# A nanobody against a YcgL domain-containing protein

The target was a YcgL domain-containing protein from Cellvibrionaceae: MSNTEKRLVDIYRCKKKEGMYLYINHGEAIEQLPQALQKVFVKAEKAMSLLLHPQRKLANADVHKVMQDLNDVGYYLQLPPKAEVNQQIENAKMPLSNP

The starting nanobody, numbered sequentially rather than by an antibody scheme, was: QVQLQESGGGLVQPGGSLRLSCAASGFTDATDWVSWVRQAPGEGREWVSGIFWRIGATDYADSVKGRFTIARDNVKNTLYLLMDSLKSDDTAVYYCAKAPLPGSGSQNAKFDSWGQGTQVTVSS

Predicted complex (target, then binder):
Amino acid sequence: MSNTEKRLVDIYRCKKKEGMYLYINHGEAIEQLPQALQKVFVKAEKAMSLLLHPQRKLANADVHKVMQDLNDVGYYLQLPPKAEVNQQIENAKMPLSNP
Amino acid sequence: QVQLQESGGGLVQPGGSLRLSCAASGFTDATDWVSWVRQAPGEGREWVSGIFWRIGATDYADSVKGRFTIARDNVKNTLYLLMDSLKSDDTAVYYCAKAPLPGSGSQNAKFDSWGQGTQVTVSS
Repeated sequence: MSNTEKRLVDIYRCKKKEGMYLYINHGEAIEQLPQALQKVFVKAEKAMSLLLHPQRKLANADVHKVMQDLNDVGYYLQLPPKAEVNQQIENAKMPLSNP
Repeated sequence: QVQLQESGGGLVQPGGSLRLSCAASGFTDATDWVSWVRQAPGEGREWVSGIFWRIGATDYADSVKGRFTIARDNVKNTLYLLMDSLKSDDTAVYYCAKAPLPGSGSQNAKFDSWGQGTQVTVSS
């Protein structure tokens, strides 16, 4: 007998980077995630809630990977396409050395 | 294939400063979590600091906050650790390491690629 797992998730839009979203289990807080992610999603607002199940089609994500990540680490991070992400973060720099 | 090579270790007096470098290549499009991890003689490995390579967001162990700064250079594909106010307790081999995701805590990542390490010794 198949046992279809269903999972309600909240999806947050990143204000700093277009195309970046954070999925977490409904009722859980961003504050329980790694601090580096909390900084990226500072003051993020929930874009939607969504019921996931293994047959659900997502526009830019594989639902199986999403559900696996939620089980393993408590979140799924959706990134924009590689070229767009690289453009948005090219200005992150560090001094190489000082005389 | 991810390749990581550390450099910049050495002997320094307490209160001193040091900059470690990690030359990196072969990062994928995944959410790479790249970190400095250290191991003192006879101790287990201790996560020090990490950065989301594609995003630039950083995190630090409490033991080094305010003293160490992690950074990256996208042009040179190099990870840095700037260490200030060094203490004898910072003496360790420092490794550059990569994982596909940070875990539920930044220190809980399952690192799948490691460099050879560079020795830092803080001694008067």

Every structure and outcome here reflects a computational model's reading of the interface, not a laboratory measurement.

## CDR3 and the target helix around D69

Round 1 made P100→R in the binder's CDR3, where proline had no lasting target contact. The prediction was that the binder might well bind more avidly, and the variant became the parent, the design that subsequent mutations built on. R100 formed a salt bridge with target D69. A positive charge beside this acid probably outweighed repulsion from nearby target K65.

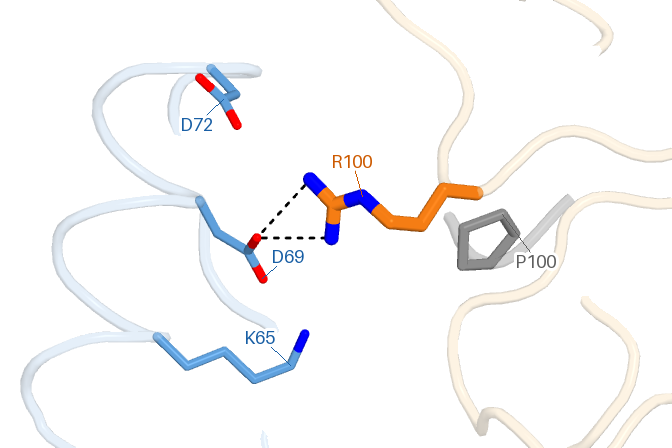
P100→R, with the old side chain in gray, the new one in orange, and target K65, D69 and D72 in blue. The close-ups each come from a single predicted structure, whose polar contacts are dashed; the text follows the consensus of the predictions, so the two can differ.

## CDR2 and the target surface around A36

Round 2 tried D59→Y, replacing an aspartate that grazed target Q35, A36 and K39. Predicted binding was severely impaired, and the parent stayed. The model could not place the variant reliably, so crowding by the aromatic ring was only a possible explanation.

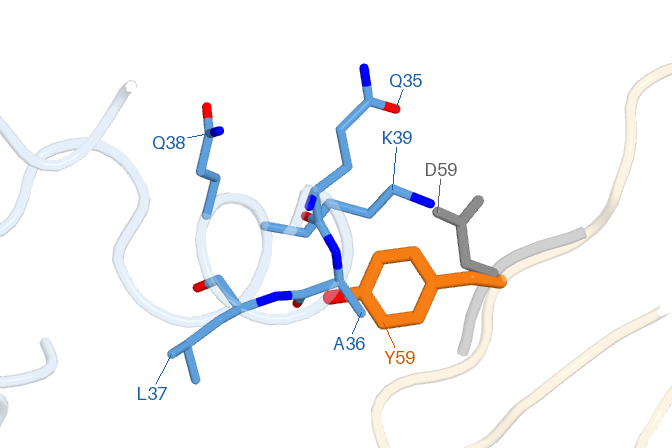
D59→Y laid onto the parent's pose, beside target Q35, A36 and K39.

Round 3 combined I55→Q/A57→M. Binder I55 had rested against target M20 and L79, and binder A57 against target A36. In this binder, the pair sharply reduced predicted binding and was dropped. No dependable pose emerged. Either a polar amide on a greasy patch or extra bulk at position 57 could have been responsible.

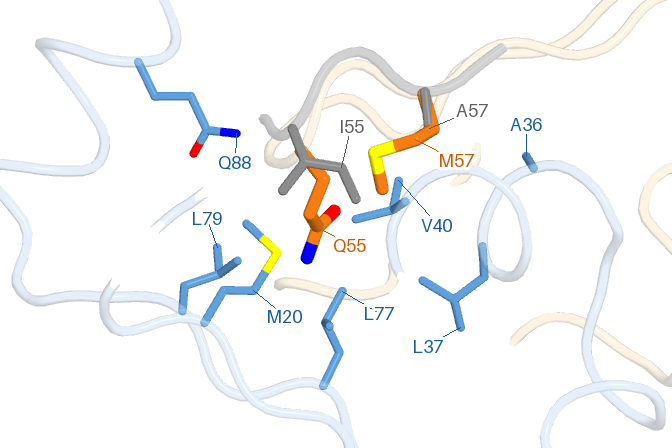
I55→Q/A57→M laid onto the parent's pose, near target M20, A36, L77 and L79.

## CDR1 together with CDR3

Round 4 made T31→S/R100→P, changing a binder threonine that brushed target L77 and the arginine paired with target D69. The model's output was impaired binding, so the parent was kept. The variant's placement was uncertain. Undoing round 1 was a plausible cause, though the serine's effect could not be separated.

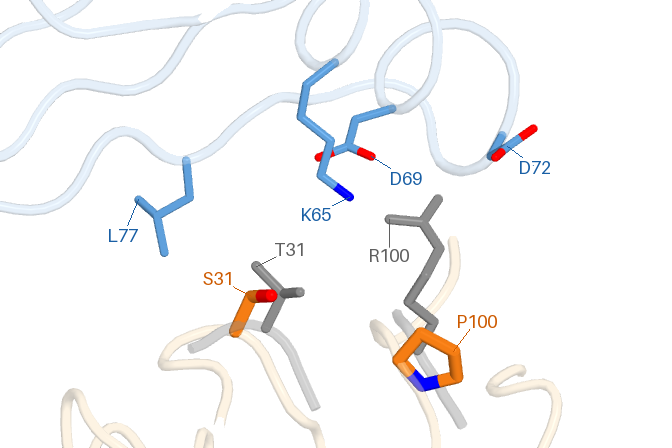
T31→S/R100→P with target K65, D69, D72 and L77.

Round 5, A30→P/R100→P, joined the same reversion to a change at an alanine lightly touching target L79. By the model's estimate, this binder might well bind less avidly, and it too was set aside without a reliable pose. Both rounds had removed R100, but a proline could also have distorted CDR1.

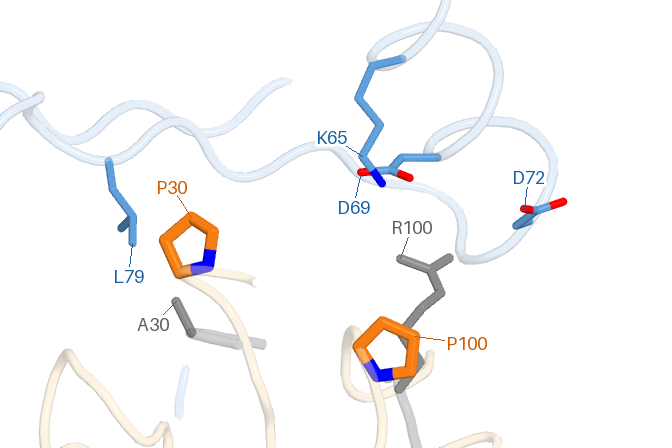
A30→P/R100→P with target K65, D69, D72 and L79.

## The loops facing target V73, Y75 and L79

Round 6 introduced R54→N/L101→I. Binder R54 had lain against target L79 and V85, and binder L101 against target D69, V73 and Y75. The pair was worth a look because it improved predicted binding, and it became the parent.

N54 only skimmed target L79. I101 took over binder P102's packing against target P34 and its backbone hydrogen bond to target Y75. Binder T31 and F52 gained contact with target Y75 and P34, respectively, while binder I55 lost target L79. The interface seemed to have resettled, and neither mutation could be credited alone.

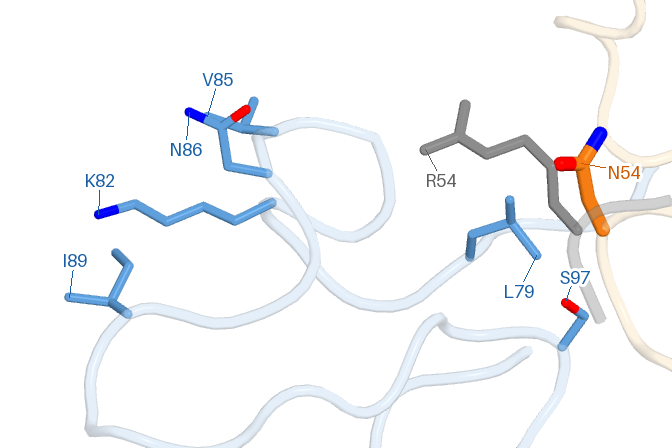
R54→N with target residues including L79, V85 and I89.

Round 7 tested R100→H. By then the arginine formed salt bridges with target D69 and D72 and leaned on target V73. In this binder, histidine greatly reduced predicted binding, and R100 stayed. There was no trustworthy pose, but a shorter, mostly neutral side chain probably suited the acidic patch poorly.

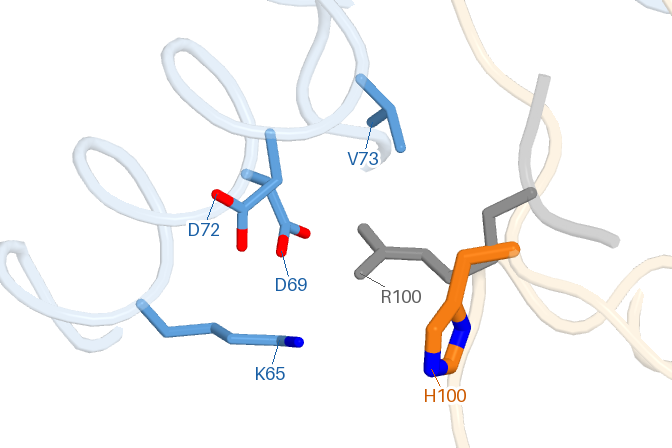
R100→H with target K65, D69, D72 and V73.

Round 8 made I101→F at the residue contacting target P34 and Y75. The model reported strongly impaired binding, and the mutation was discarded. The pose shifted, with F101 lying against target D69, V73 and Y75. Binder P102 regained target P34, but binder F52 lost it, and R100 came off target V73. The ring was probably too large for the parent's arrangement.

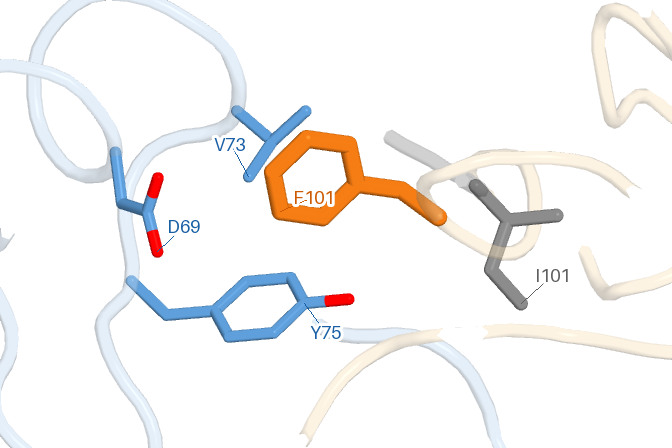
I101→F with the parent laid onto the new pose, beside target D69, V73 and Y75.

Round 9 paired N54→M/P102→Q. Both old residues had made only glancing contact, N54 with target L79 and P102 with target P34, V73 and Y75. The model suggested that the variant might well bind more avidly, and it became the parent.

M54 now packed against target L79, a natural partner for a flexible hydrophobic chain, and Q102 against target V73. Binder D59 gained a salt bridge with target K39. A main-chain hydrogen bond appeared between binder S104 and target Q32, while that between binder G103 and target V73 disappeared. Either mutation could have driven the gain.

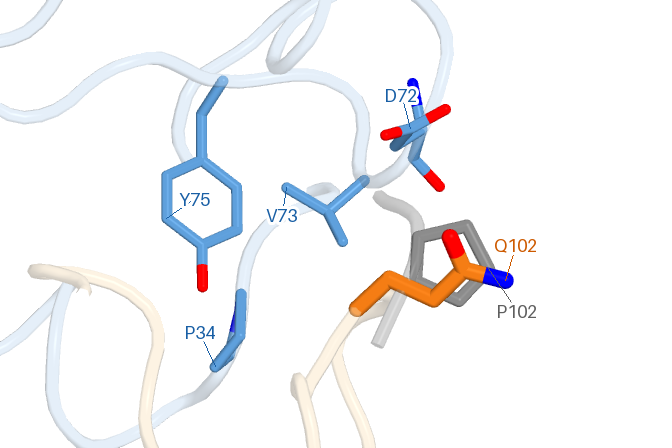
P102→Q with target P34, D72, V73 and Y75.

## Polar contacts around target Q35 and D69

Round 10 made S106→Y in CDR3, where serine had just reached target Q35. This merited a look because it improved predicted binding, and it was carried forward. Y106 lay against target Q35 and hydrogen-bonded to the backbone of target Q35 and A36. The ring probably carried a hydroxyl to a spot that serine was too short to reach.

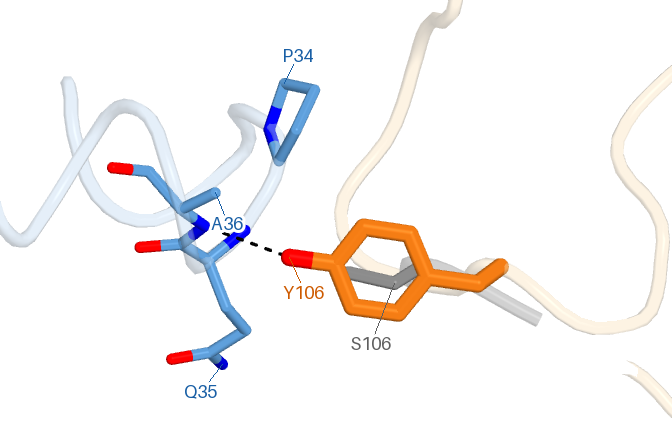
S106→Y with target P34, Q35 and A36.

Round 11 tried R100→K at the residue bridging target D69 and D72. In this binder, lysine hardly altered predicted binding, and the parent kept arginine. K100 merely brushed target V73, without the salt bridges, and binder I55 lost contact with target L77. This suggested that a long, positive side chain mattered more than exact pairing.

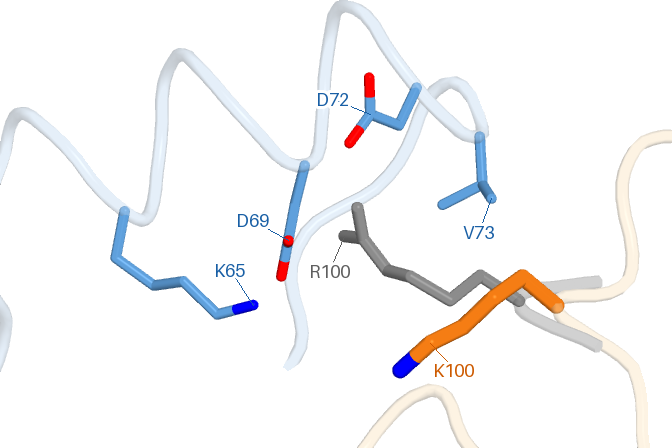
R100→K with target K65, D69, D72 and V73.

Round 12 made D29→P/Y106→W. Binder D29 had formed a salt bridge with target K65 while lying near the like-charged target D69, and Y106 had bonded to the target's backbone. The computed result was much weaker binding, so neither was kept. With no credible pose, the lost charge, a constrained CDR1 and the bulkier ring all remained possible causes.

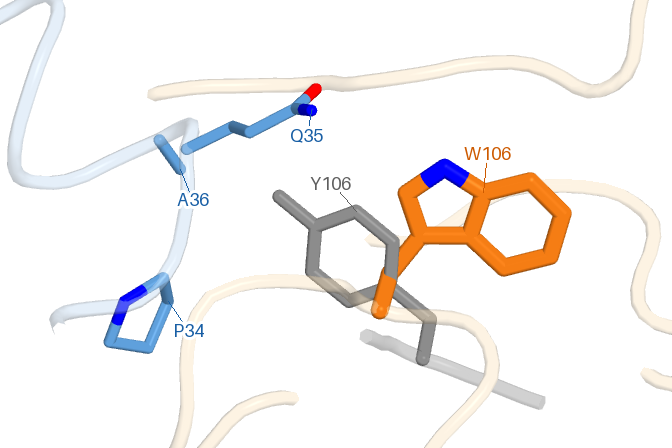
Y106→W with target P34, Q35 and A36.

Round 13, Y106→F, removed only the hydroxyl from the residue contacting target Q35 and A36. According to the model, the binder might well bind far less avidly, and tyrosine stayed. F106 made no persistent target contact, which implied that the hydroxyl's hydrogen bonding had held the ring in place.

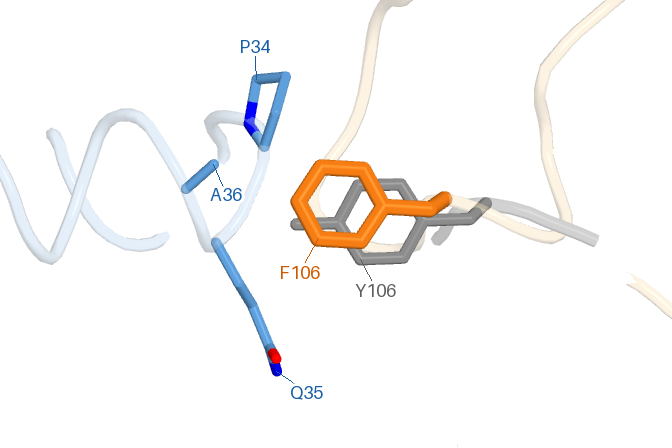
Y106→F with target P34, Q35 and A36.

## Around target P34 and the flanking surfaces

Round 14 combined G56→T/G103→F. Binder G56 had no regular target contact, while G103 grazed target Q32, L33 and P34. The pair deserved a look because it impaired predicted binding, and it was not adopted.

T56 stayed off the target, but F103 nestled among target I24, E28, Q32, L33, G74 and Y75 and made a main-chain hydrogen bond with target V73. Binder Q102 and Y106 gained contacts too. These additions did not explain the decline, though either loop may have needed glycine's backbone freedom.

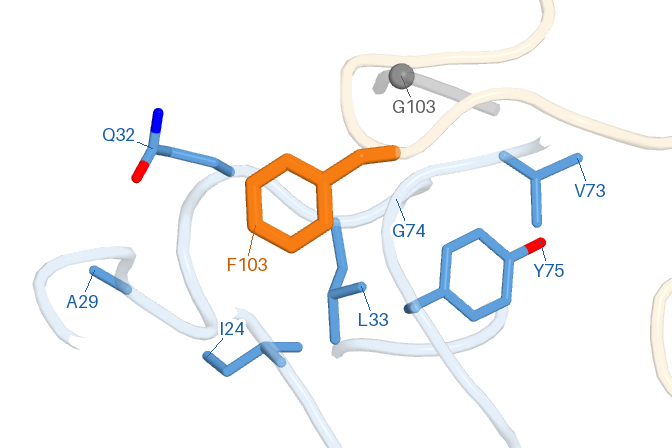
G103→F with target residues including I24, Q32, L33, V73 and Y75.

Round 15 made I101→L, restoring the original residue at the position touching target P34 and Y75. In this binder, the swap left predicted binding about the same, and isoleucine remained. L101 kept the same packing and backbone hydrogen bond, so the position appeared to accept either branching pattern.

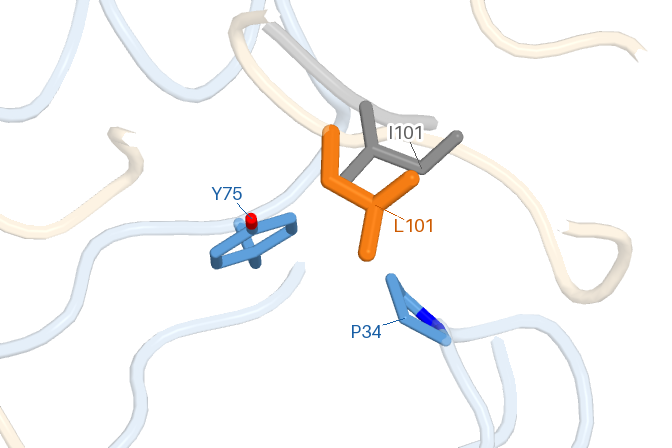
I101→L with target P34 and Y75.

Round 16 tried A30→W/I101→F. Binder A30 had sat against target L77 and L79, and I101 against target P34. The model returned severely impaired binding, leaving the parent unchanged, and found no convincing placement. F101 had already fared badly alone, so the tryptophan's share was unknown.

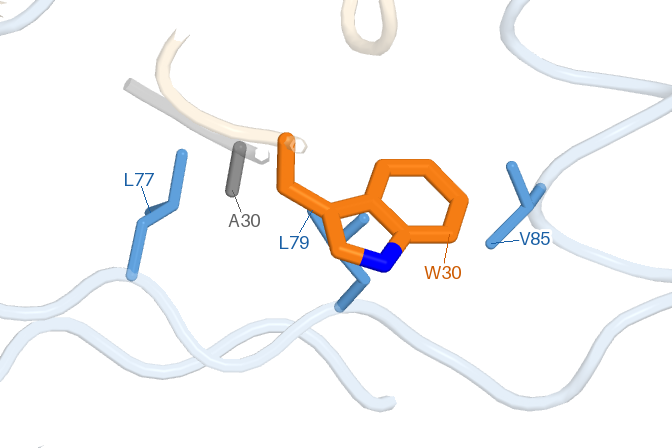
A30→W laid onto the parent's pose, beside target L77, L79 and V85.

Round 17, D29→H/D59→Y, replaced the binder aspartates paired with target K65 and K39, respectively. The prediction was that the binder might well bind much less avidly, and both aspartates stayed. The pose was unresolved. Losing the charge pairs was a likely reason, although D59→Y alone had caused a large drop in an earlier parent.

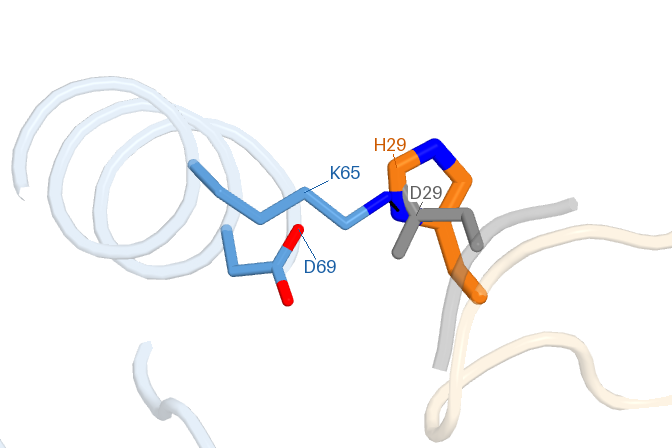
D29→H with target K65 and D69.

Round 18 made F52→L in CDR2, where the ring had covered target P34, A36 and L37. It was worth examining because it heavily impaired predicted binding, and phenylalanine was retained. L52 reached only target L37, suggesting that the smaller side chain could not span this hydrophobic patch.

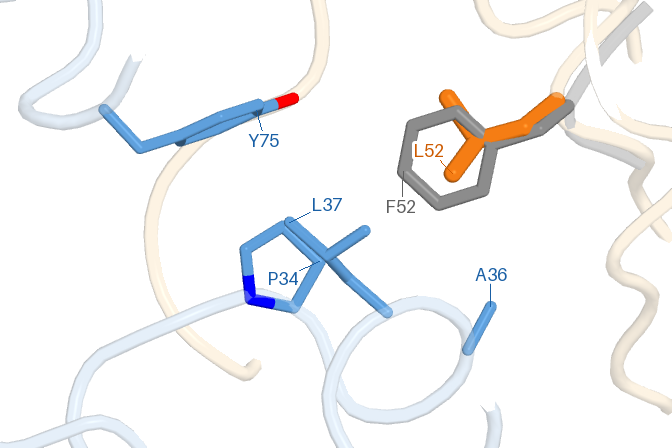
F52→L with target P34, A36, L37 and Y75.

## The whole interface

The best design was the parent established in round 10. It carried R54→M/P100→R/L101→I/P102→Q/S106→Y, had a confidently modelled interface, and was predicted to bind far better than the start.

Its sequence was: QVQLQESGGGLVQPGGSLRLSCAASGFTDATDWVSWVRQAPGEGREWVSGIFWMIGATDYADSVKGRFTIARDNVKNTLYLLMDSLKSDDTAVYYCAKARIQGSGYQNAKFDSWGQGTQVTVSS

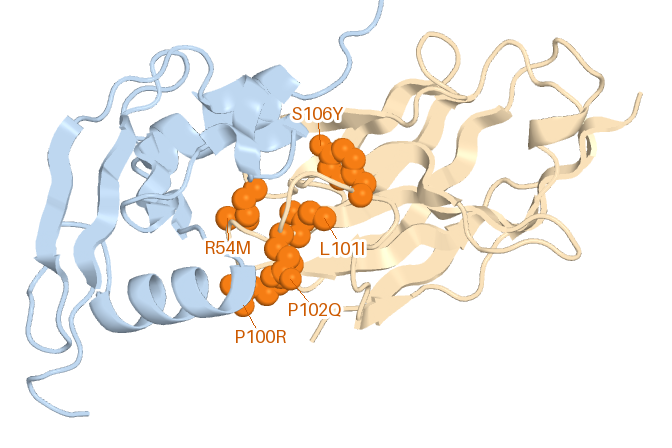
The final complex, with the target in pale blue, the binder in pale orange, and side chains that differ from the start as orange spheres.

The predictions favored a hydrophobic center on the binder: an aromatic F52 over target P34, A36 and L37, and isoleucine or leucine at 101, with a backbone hydrogen bond to target Y75. Binder A30, M54 and I55 covered the patch formed by target M20, L77 and L79, although M54 was favored only as a pair with Q102.

Around that center, they favored arginine or lysine at binder position 100 near target D69 and D72, and tyrosine at 106 for the backbone of target Q35 and A36. They also supported keeping binder D59 opposite target K39 and, less certainly, D29 opposite target K65.

The changes to avoid, on these predictions, were histidine or proline at 100, phenylalanine at 101 or 106, leucine at 52 and tyrosine at 59. The pairs I55→Q/A57→M and G56→T/G103→F were also disfavored, the latter even though it added contacts.